The starting design was a 65-residue minibinder with five strands, modelled against a DUF4352 domain-containing protein from Enhygromyxa salina. All structures and outcomes described here came from computation, not from experiment.

Target sequence: MKPVARRPSRIGNQLGNLVAVGALSLPLAAGGCGDPHYSAVRWPAHGDGVPAQPYSESAATGISLRAIAIEWEPDAVSIELEISNWAEAPLELEPGAILLAWAELEYAPEPPGPYEPARPEIIEVPGGESALTELRYHLSRPLEREGARLIVRASSRGGVAIVDLPQLEIPGAH

Starting design: MIRILELRGSRNRDYWFFRLVLEDDDGREYPIRIYLIIEDGKLYIRIYEKIRGRNYPLDLFIFDI

Structure prediction before any mutation:
């Protein structure tokens, strides 16, 4: 049985208003600057106490990884990943080749579910910018004690494969 | 009242992705994901609530462009 996924009138009305405003506003902002990307805005409902997010960077490649959100389930771990490109050249990578190494196995991300949008085959991150991607890994048991590691297997700049990419530690649920 | 706790976005080729987290007066959080996709001369705005790591559809808007 699914928990109550349908939030009736109240949240739906607020979301509808927000989406209408967002839909009208996004073309103006996006169209004015070419390839618009923007950072998250976090309202101060949490004050300055934003929890630490797993982070890793490689000065040699100019790439950093940050797990903005991690959700631990009995049969999966879901990660929202921020990929930042600090170099000038655009970074290309394959989200389906971001592997989770855990318990001496490597897991590819699940394909999107039947109602979810298709995952792009390639993410392009312009120089000096960041991109977000959603990843979910099906596991035979919960990720509880030992941590895992995210490994980016396929990335390039200008058609040249990048080596020595940062890896990102993903903690187990405690 | 509904508050916006977080709004982040990024673009990938033919779509924009937005991470949105809403909070109601009771402090309950609603993680929302929004995809703006351009395909076949149309703009699709797909809105999801994320529940236990999976996206479930809330709404869809389609515009000709």
């Amino acid at each position: 049985m699914k928990p109550v996924a349908r939030r009736p009138s109240r949240i739906g009305n607020q979301l509808g208003n927000l989406v209408a405003v967002g839909a009208l506003s996004l073309p103006l902002a996006a169209g004015g600057c070419g390839d618009p990307h923007y950072s998250a805005v976090r309202w101060p409902a949490h004050g300055d106490g934003v929890p630490a997010q797993p982070y890793s960077e490689s000065a040699a490649t100019g790439i950093s990884l940050r797990a903005i959100a991690i959700e631990w389930e009995p049969d999966a771990v879901s990660i929202e990943l921020e990929i930042s490109n600090w170099a000038e050249a655009p970074l290309e990578l394959e989200p389906g080749a971001i592997l989770l190494a855990w318990a001496e196995l490597e897991y590819a991300p699940e394909p999107p579910g039947p109602y979810e949008p298709a995952r792009p085959e390639i993410i392009e991150v312009p120089g000096g910018e960041s991109a977000l991607t959603e990843l979910r890994y099906h596991l035979s048991r919960p990720l509880e004690r030992e941590g895992a590691r995210l490994i980016v297997r396929a990335s390039s700049r200008g058609g040249v494969a990048i080596v020595d990419l940062p890896q990102l530690e993903i903690p187990g649920a405690h | 009242m509904i508050r916006i706790l977080e709004l982040r976005g990024s673009r990938n080729r033919d779509y924009w992705f937005f991470r949105l987290v809403l909070e109601d007066d009771d402090g309950r959080e609603y993680p929302i994901r929004i995809y703006l996709i351009i395909e076949d001369g149309k703009l699709y705005i797909r809105i999801y609530e994320k529940i236990r790591g999976r996206n479930y559809p809330l709404d869809l808007f389609i515009f000709d462009i």

The binder sat between the target's strands and its helical segment. On the strand side, binder R8, R19, R33 and K50 formed salt bridges with an acidic patch made of target E80, E82 and E134. On the helical side, binder F18, I32, L36, I45 and I47 met a hydrophobic surface formed by target L15, V19, A23 and L26. Binder Y15, Y35, Y48 and P57 lay along the target loop from Y115 to P120. Each mutant was compared with the working design, meaning the best design up to that point.

## Mutant 1: N12→H

The change N12→H, in the binder's first strand, made little difference to the calculation. Asparagine had rested against target I123, whereas histidine hydrogen-bonded to the backbone of target L132. The binder shifted, and its R52 gained a salt bridge to target D35 while its Y48 left target E116. These trades may have cancelled out, and the starting design stayed in place.

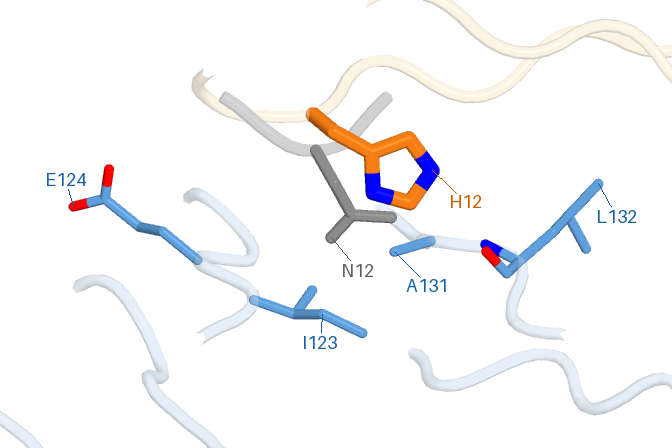
Binder N12→H near target I123, E124 and L132, with the old side chain in gray, the new one in orange and target residues in blue. Each close-up shows one of several predicted models, with close polar atoms joined by dashes; the text follows the consensus of the predictions, so the two can differ.

## Mutant 2: L22→I

The calculation favored L22→I, in strand 2. Leucine had only grazed target L18, and isoleucine made no lasting contact, so local contacts did not explain the gain. Isoleucine's branched side chain suits strands, and it may have acted indirectly: the binder settled differently, bringing its I37 and R46 against target P117. This mutant became the working design.

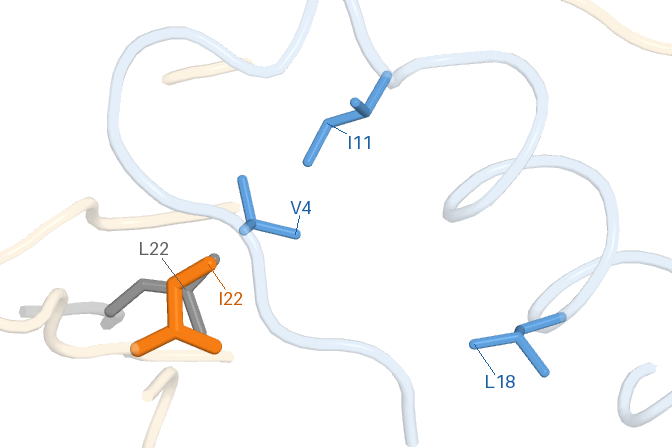
Binder L22→I, with target V4, I11 and L18.

## Mutant 3: E6→Q, F17→Q, R46→Q

Together, E6→Q, F17→Q and R46→Q were strongly disfavored, and the binder could no longer be placed reliably. Beforehand, binder E6 had just brushed target A40, F17 had covered target L132 and E134, and R46 had leaned on target P117. Losing the aromatic ring from strand 2 was a plausible cause, but it was not tested alone. All three changes were dropped.

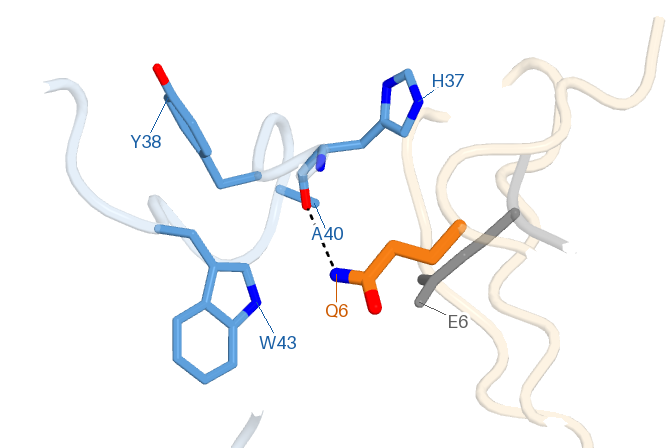
Binder E6→Q, with target H37, Y38, A40 and W43.

## Mutant 4: N55→L

In strand 5, N55→L was disfavored by the calculation. Asparagine had hydrogen-bonded to target E116 and E134. Leucine lay against target E116 and P117 and bonded to E116 through its own backbone, but its side chain could offer no hydrogen bond, which probably mattered beside these glutamates. The binder also moved, and its N12 lost its bonds to the backbone of target I122 and E124. N55 was retained.

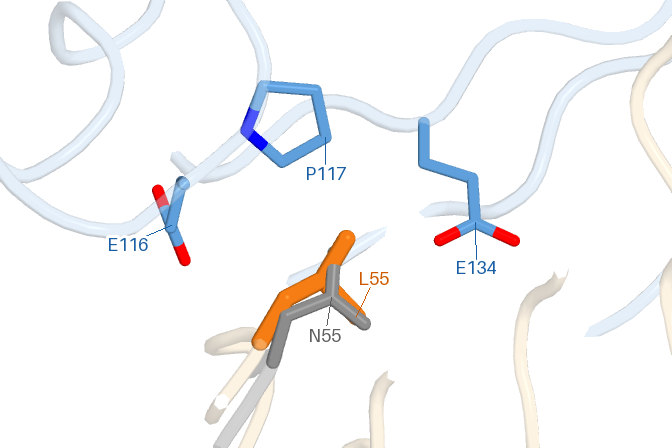
Binder N55→L beside target E116, P117 and E134.

## Mutant 5: L7→F

The calculation was indifferent to L7→F. Neither side chain at this strand 1 position kept a steady hold on the target. A shift brought binder R19 against target I68 and binder Y48 against target Y115, without a clear benefit, so the working design was unchanged.

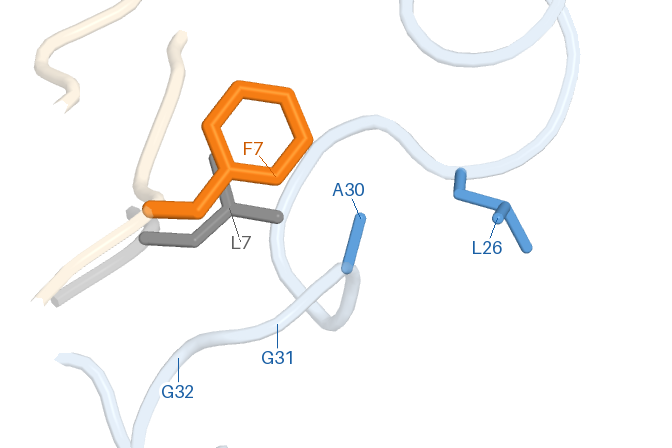
Binder L7→F, with target L26, A30, G31 and G32.

## Mutant 6: P31→R

P31→R, in strand 3, was heavily disfavored. Proline had made no stable contact with the target, and the mutant gave no trustworthy model of the complex, so contacts could not account for the drop. The mutant was set aside.

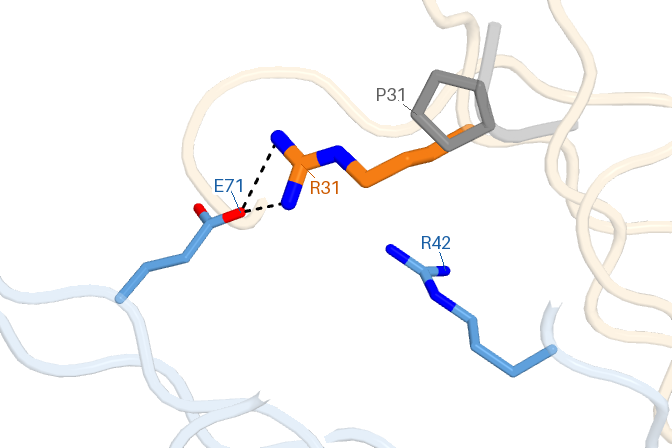
Binder P31→R, with target R42 and E71.

## Mutant 7: G9→S, Y15→R, E29→R

The combination of G9→S, Y15→R and E29→R was favored by the calculation. Binder S9, like the glycine before it, only skimmed the target. In strand 2, R15 kept tyrosine's contact with target P120 and added a hydrogen bond to the backbone of target A118. In strand 3, R29 lay against target W43, where glutamate had found no regular partner. The binder also shifted, its R19 meeting target I68 and its Y30 target I11.

Arginine can both lie along a ring and donate hydrogen bonds, which may have suited these target loops, though no single change could be credited. All three entered the working design.

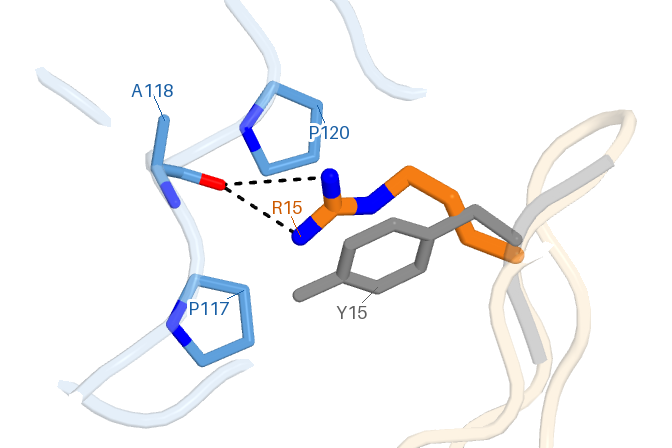
Binder Y15→R beside target P117, A118 and P120.

## Mutant 8: R19→F, R33→K, D59→N

The calculation strongly disfavored R19→F, R33→K and D59→N, finding no convincing placement for the binder. Binder R19 had formed a salt bridge with target E80, and R33 with target E80 and E134, while D59 was peripheral. Phenylalanine removed a positive charge, and lysine kept one with less reach and fewer hydrogen-bond donors. Poorer pairing with the acidic patch was a likely cause, though the effects could not be separated. None was kept.

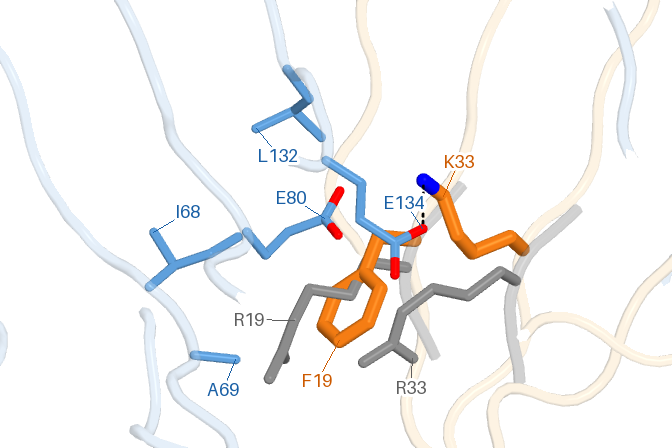
Binder R19→F and R33→K, with target I68, E80, L132 and E134.

## Mutant 9: P57→N

P57→N, in strand 5, was sharply disfavored and left the binder's position uncertain. Proline had sat against target Y115. Its ring pairs well with aromatic side chains and also restricts the backbone, so asparagine may have given up both contact and local shape. The working design kept P57.

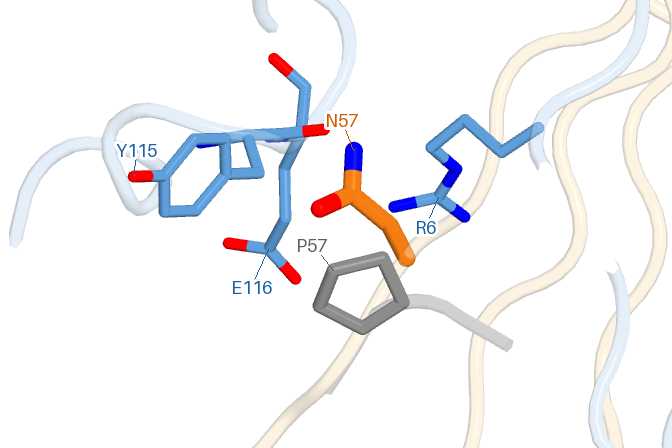
Binder P57→N laid onto the earlier design's pose, with target R6, Y115 and E116.

## Mutant 10: R15→E, D59→N, L60→F

A mutant carrying R15→E, D59→N and L60→F was disfavored. Binder E15 lost arginine's hold on target A118 and P120, N59 only brushed target P27, and position 60 stayed out of steady contact. As the binder moved, its R13 gained a salt bridge to target E92, but its F18, I32 and I37 came away from target L26, L15 and P117, respectively. The losses apparently outweighed the gains, and the changes were discarded.

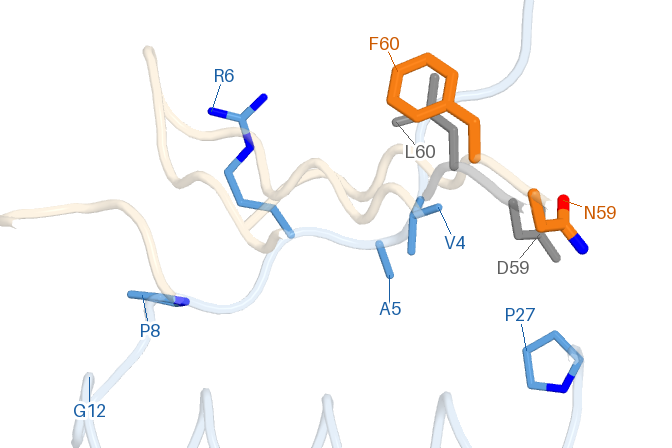
Binder D59→N and L60→F, with target A5, R6, G12 and P27.

## Mutant 11: E6→D

E6→D was neither favored nor disfavored. In the working design, binder E6 now lay along target V41, R42 and W43, hydrogen-bonding to the backbone of the latter two. The shorter aspartate hardly reached that loop, but binder I22 and F61 gained contacts with target L15 and V19, perhaps in compensation. E6 stayed.

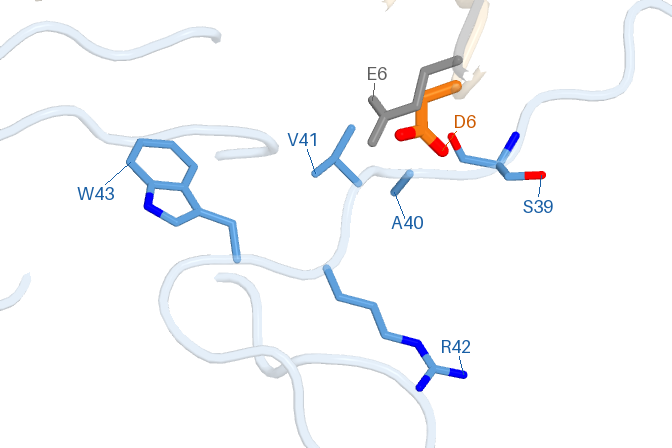
Binder E6→D beside the target stretch from S39 to W43.

## Mutant 12: R29→W, G53→W, F63→Y

The calculation heavily disfavored R29→W, G53→W and F63→Y. Binder W29 still met target W43, and position 63 remained without a steady partner. In a binder loop, G53 had hydrogen-bonded through its backbone to target E71; tryptophan instead pressed against target E71 and E73 and bonded to E73.

The binder shifted, separating its I2, F17 and Y30 from target Q14, E134 and I11. A bulky ring in place of a flexible glycine may have forced that move, although this change was not isolated. The set was rejected.

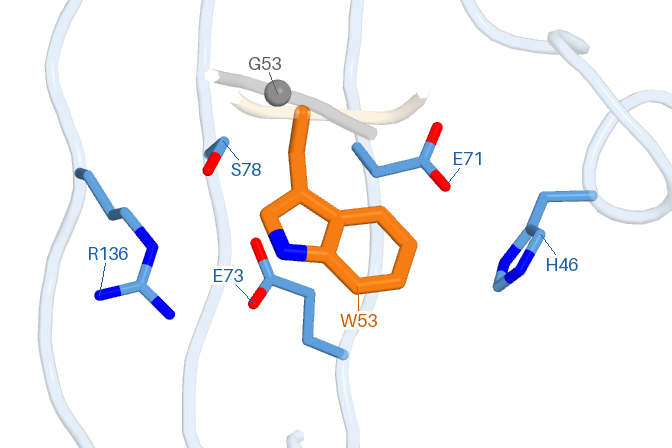
Binder G53→W near target E71, E73 and R136, with the old binder laid onto the new pose.

## Mutant 13: R19→E, Y30→W, R46→Y

R19→E, Y30→W and R46→Y were strongly disfavored as a group, and no dependable complex emerged. Binder R19 had touched target I68 and paired with target E80, while binder Y30 and R46 had rested on target I11 and P117. Glutamate at position 19 would be expected to repel the acidic patch. That reading fitted mutant 8, which also removed this positive charge, but both mutants carried other changes. The working design stood.

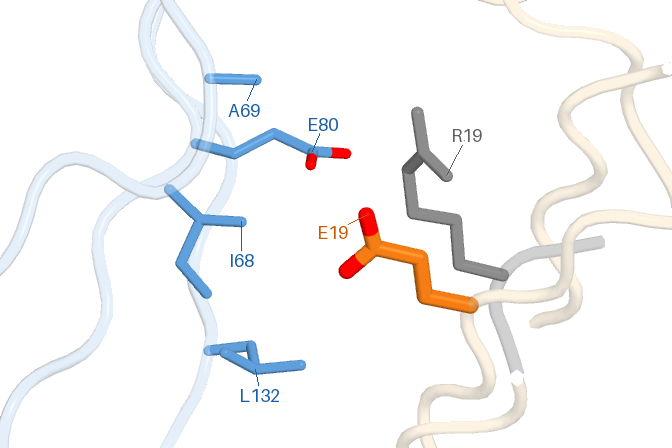
Binder R19→E, with target I68, A69, E80 and L132.

## Mutant 14: D59→F

D59→F, in strand 5, came out about level in the calculation. Aspartate had made glancing contact with target A5, R6 and G12, and phenylalanine was similarly loose beside target L26 and P27. With a shift, the backbone of binder G53 gained a hydrogen bond to target S78, while binder F18 and F61 left target L26 and G16. The change was not adopted.

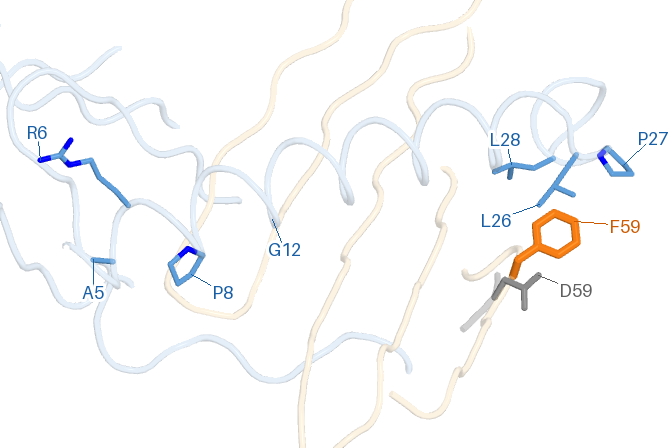
Binder D59→F, with target A5, R6, G12, L26 and P27.

## Mutant 15: D59→W

The calculation showed no real preference for or against D59→W. Tryptophan merely grazed target V4 and L28, and binder F61 again slipped off target G16. Neither aromatic residue seemed to find a pocket here, suggesting a tolerant edge of the interface. D59 remained.

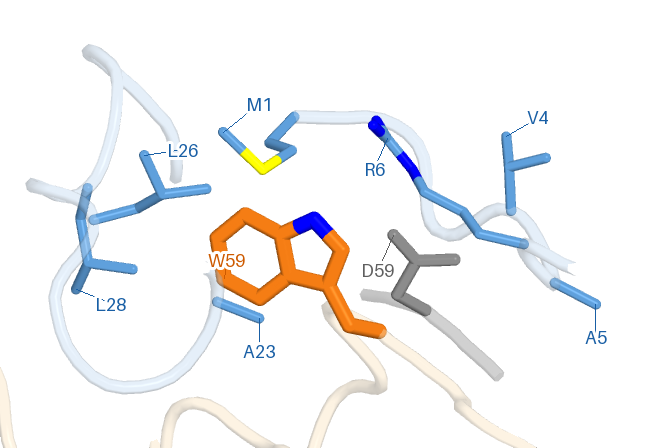
Binder D59→W, with target V4, A5, R6 and L28.

## Mutant 16: L7→F, L20→Y, P31→R

Made together, L7→F, L20→Y and P31→R were favored by the calculation. None of the old residues had been a major contact, although binder L7 had come to rest on target Y38. Now F7 lay against target G22 and made a backbone-to-backbone hydrogen bond with target V41. In strand 2, Y20 leaned on target L18 and hydrogen-bonded to the backbone of target L18 and G22. R31 formed a salt bridge with target E71. In the new arrangement, binder I4, W16 and F18 gained contacts with target V21, L26 and G22, while some packing on target L15, E80 and E134 was lost.

Glycine leaves a helix's backbone exposed, which probably gave the rings and tyrosine's hydroxyl room to approach. On an earlier working design, L7→F alone had been neutral and P31→R strongly disfavored, so their effects appeared to depend on context. L20→Y was never tested alone. All three were carried forward.

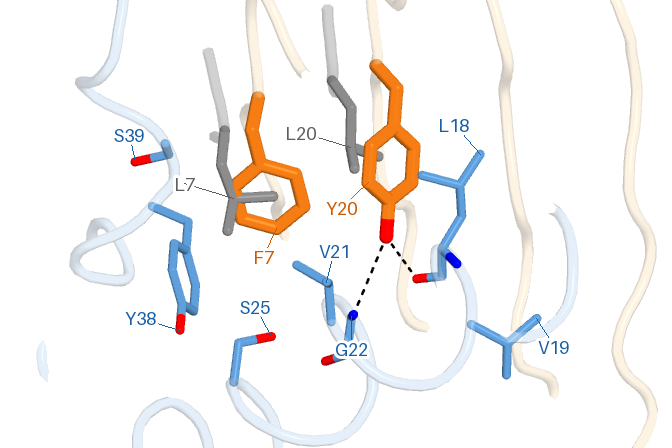
Binder L7→F and L20→Y, with target L18, V21, G22 and Y38.

## Mutant 17: F7→L, Y20→L, E49→A

The reversions F7→L and Y20→L, combined with E49→A, were strongly disfavored. Neither leucine held onto the target, and binder I2 and I4 lost their contacts with target Q14, L18 and V21, despite gains elsewhere at target E80 and P117. Position 49, in strand 4, had no steady contact either way.

As in mutant 6, R31 fared poorly with leucines at positions 7 and 20, suggesting that it needed one or both aromatic residues. An indirect effect of E49→A could not be excluded. The working design was left as it was.

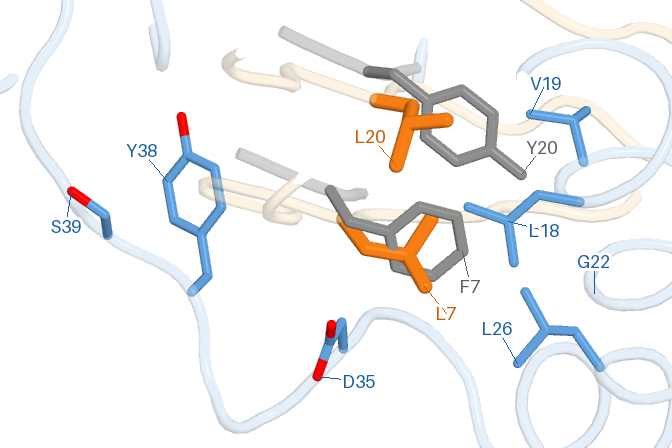
Binder F7→L and Y20→L, with target L18, V19, G22 and Y38.

## Mutant 18: R8→F

The calculation disfavored R8→F, in strand 1, by a wide margin. Arginine had lain against target S39, I68 and L132 while forming a salt bridge with target E82. Phenylalanine kept target I68 and found target A40, R42 and Q53, but could not replace the charge pair. The strand gained backbone hydrogen bonds to target V41 and W43, while binder S10 lost its hold on target A131 and L132. Arginine thus seemed to anchor it to the target's strands, and R8 was kept.

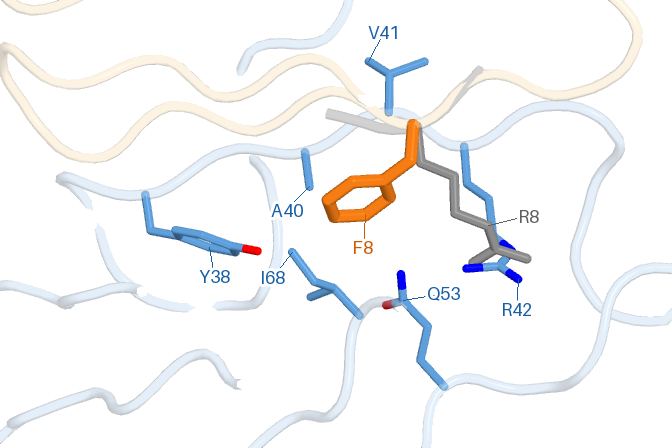
Binder R8→F near target A40, R42, Q53 and I68, with the old binder laid onto the new pose.

## The resulting design

The best design overall was mutant 16, which the calculation strongly favored over the start. It carried L7→F, G9→S, Y15→R, L20→Y, L22→I, E29→R and P31→R.

Final design: MIRILEFRSSRNRDRWFFRYVIEDDDGRRYRIRIYLIIEDGKLYIRIYEKIRGRNYPLDLFIFDI

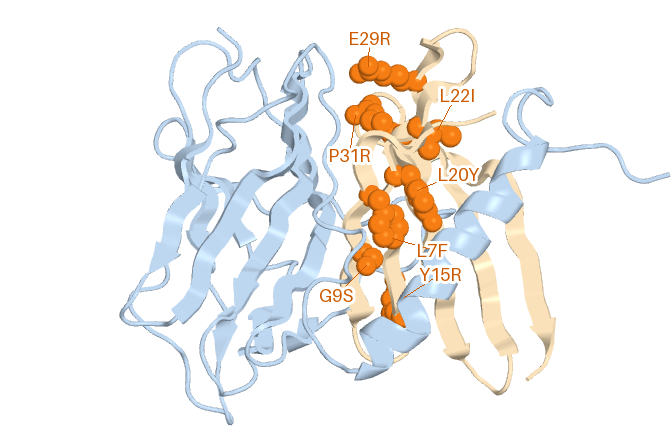
The whole final complex, with the target in pale blue, the binder in pale orange and side chains that differ from the start as orange spheres.

## What this target wants

The predictions favored long, positively charged side chains facing the target's acidic strands. Binder R8 paired with target E82, R19 with target E80, and R33 and K50 with target E80 and E134, while binder F17 covered target L132. The evidence was clearest for R8, the only one of these changed alone.

Against the target's helical segment, they favored hydrophobic and aromatic residues: binder F7, F18 and Y20 around target G22, with isoleucines along target L15, L18 and V19. Binder R31, opposite target E71, was favored only in company with F7 and Y20. Along the target loop from Y115 to P120, the preferred residues were proline at binder position 57, a hydrogen-bonding asparagine at 55 and, less certainly, arginine at 15.

The predictions argued against removing or reversing the positive charges at the acidic patch, making position 55 hydrophobic, or trading P57 for asparagine. More tentatively, they argued against losing the ring at 17 or adding bulk at G53. Larger rings at the peripheral position 59 brought no predicted benefit.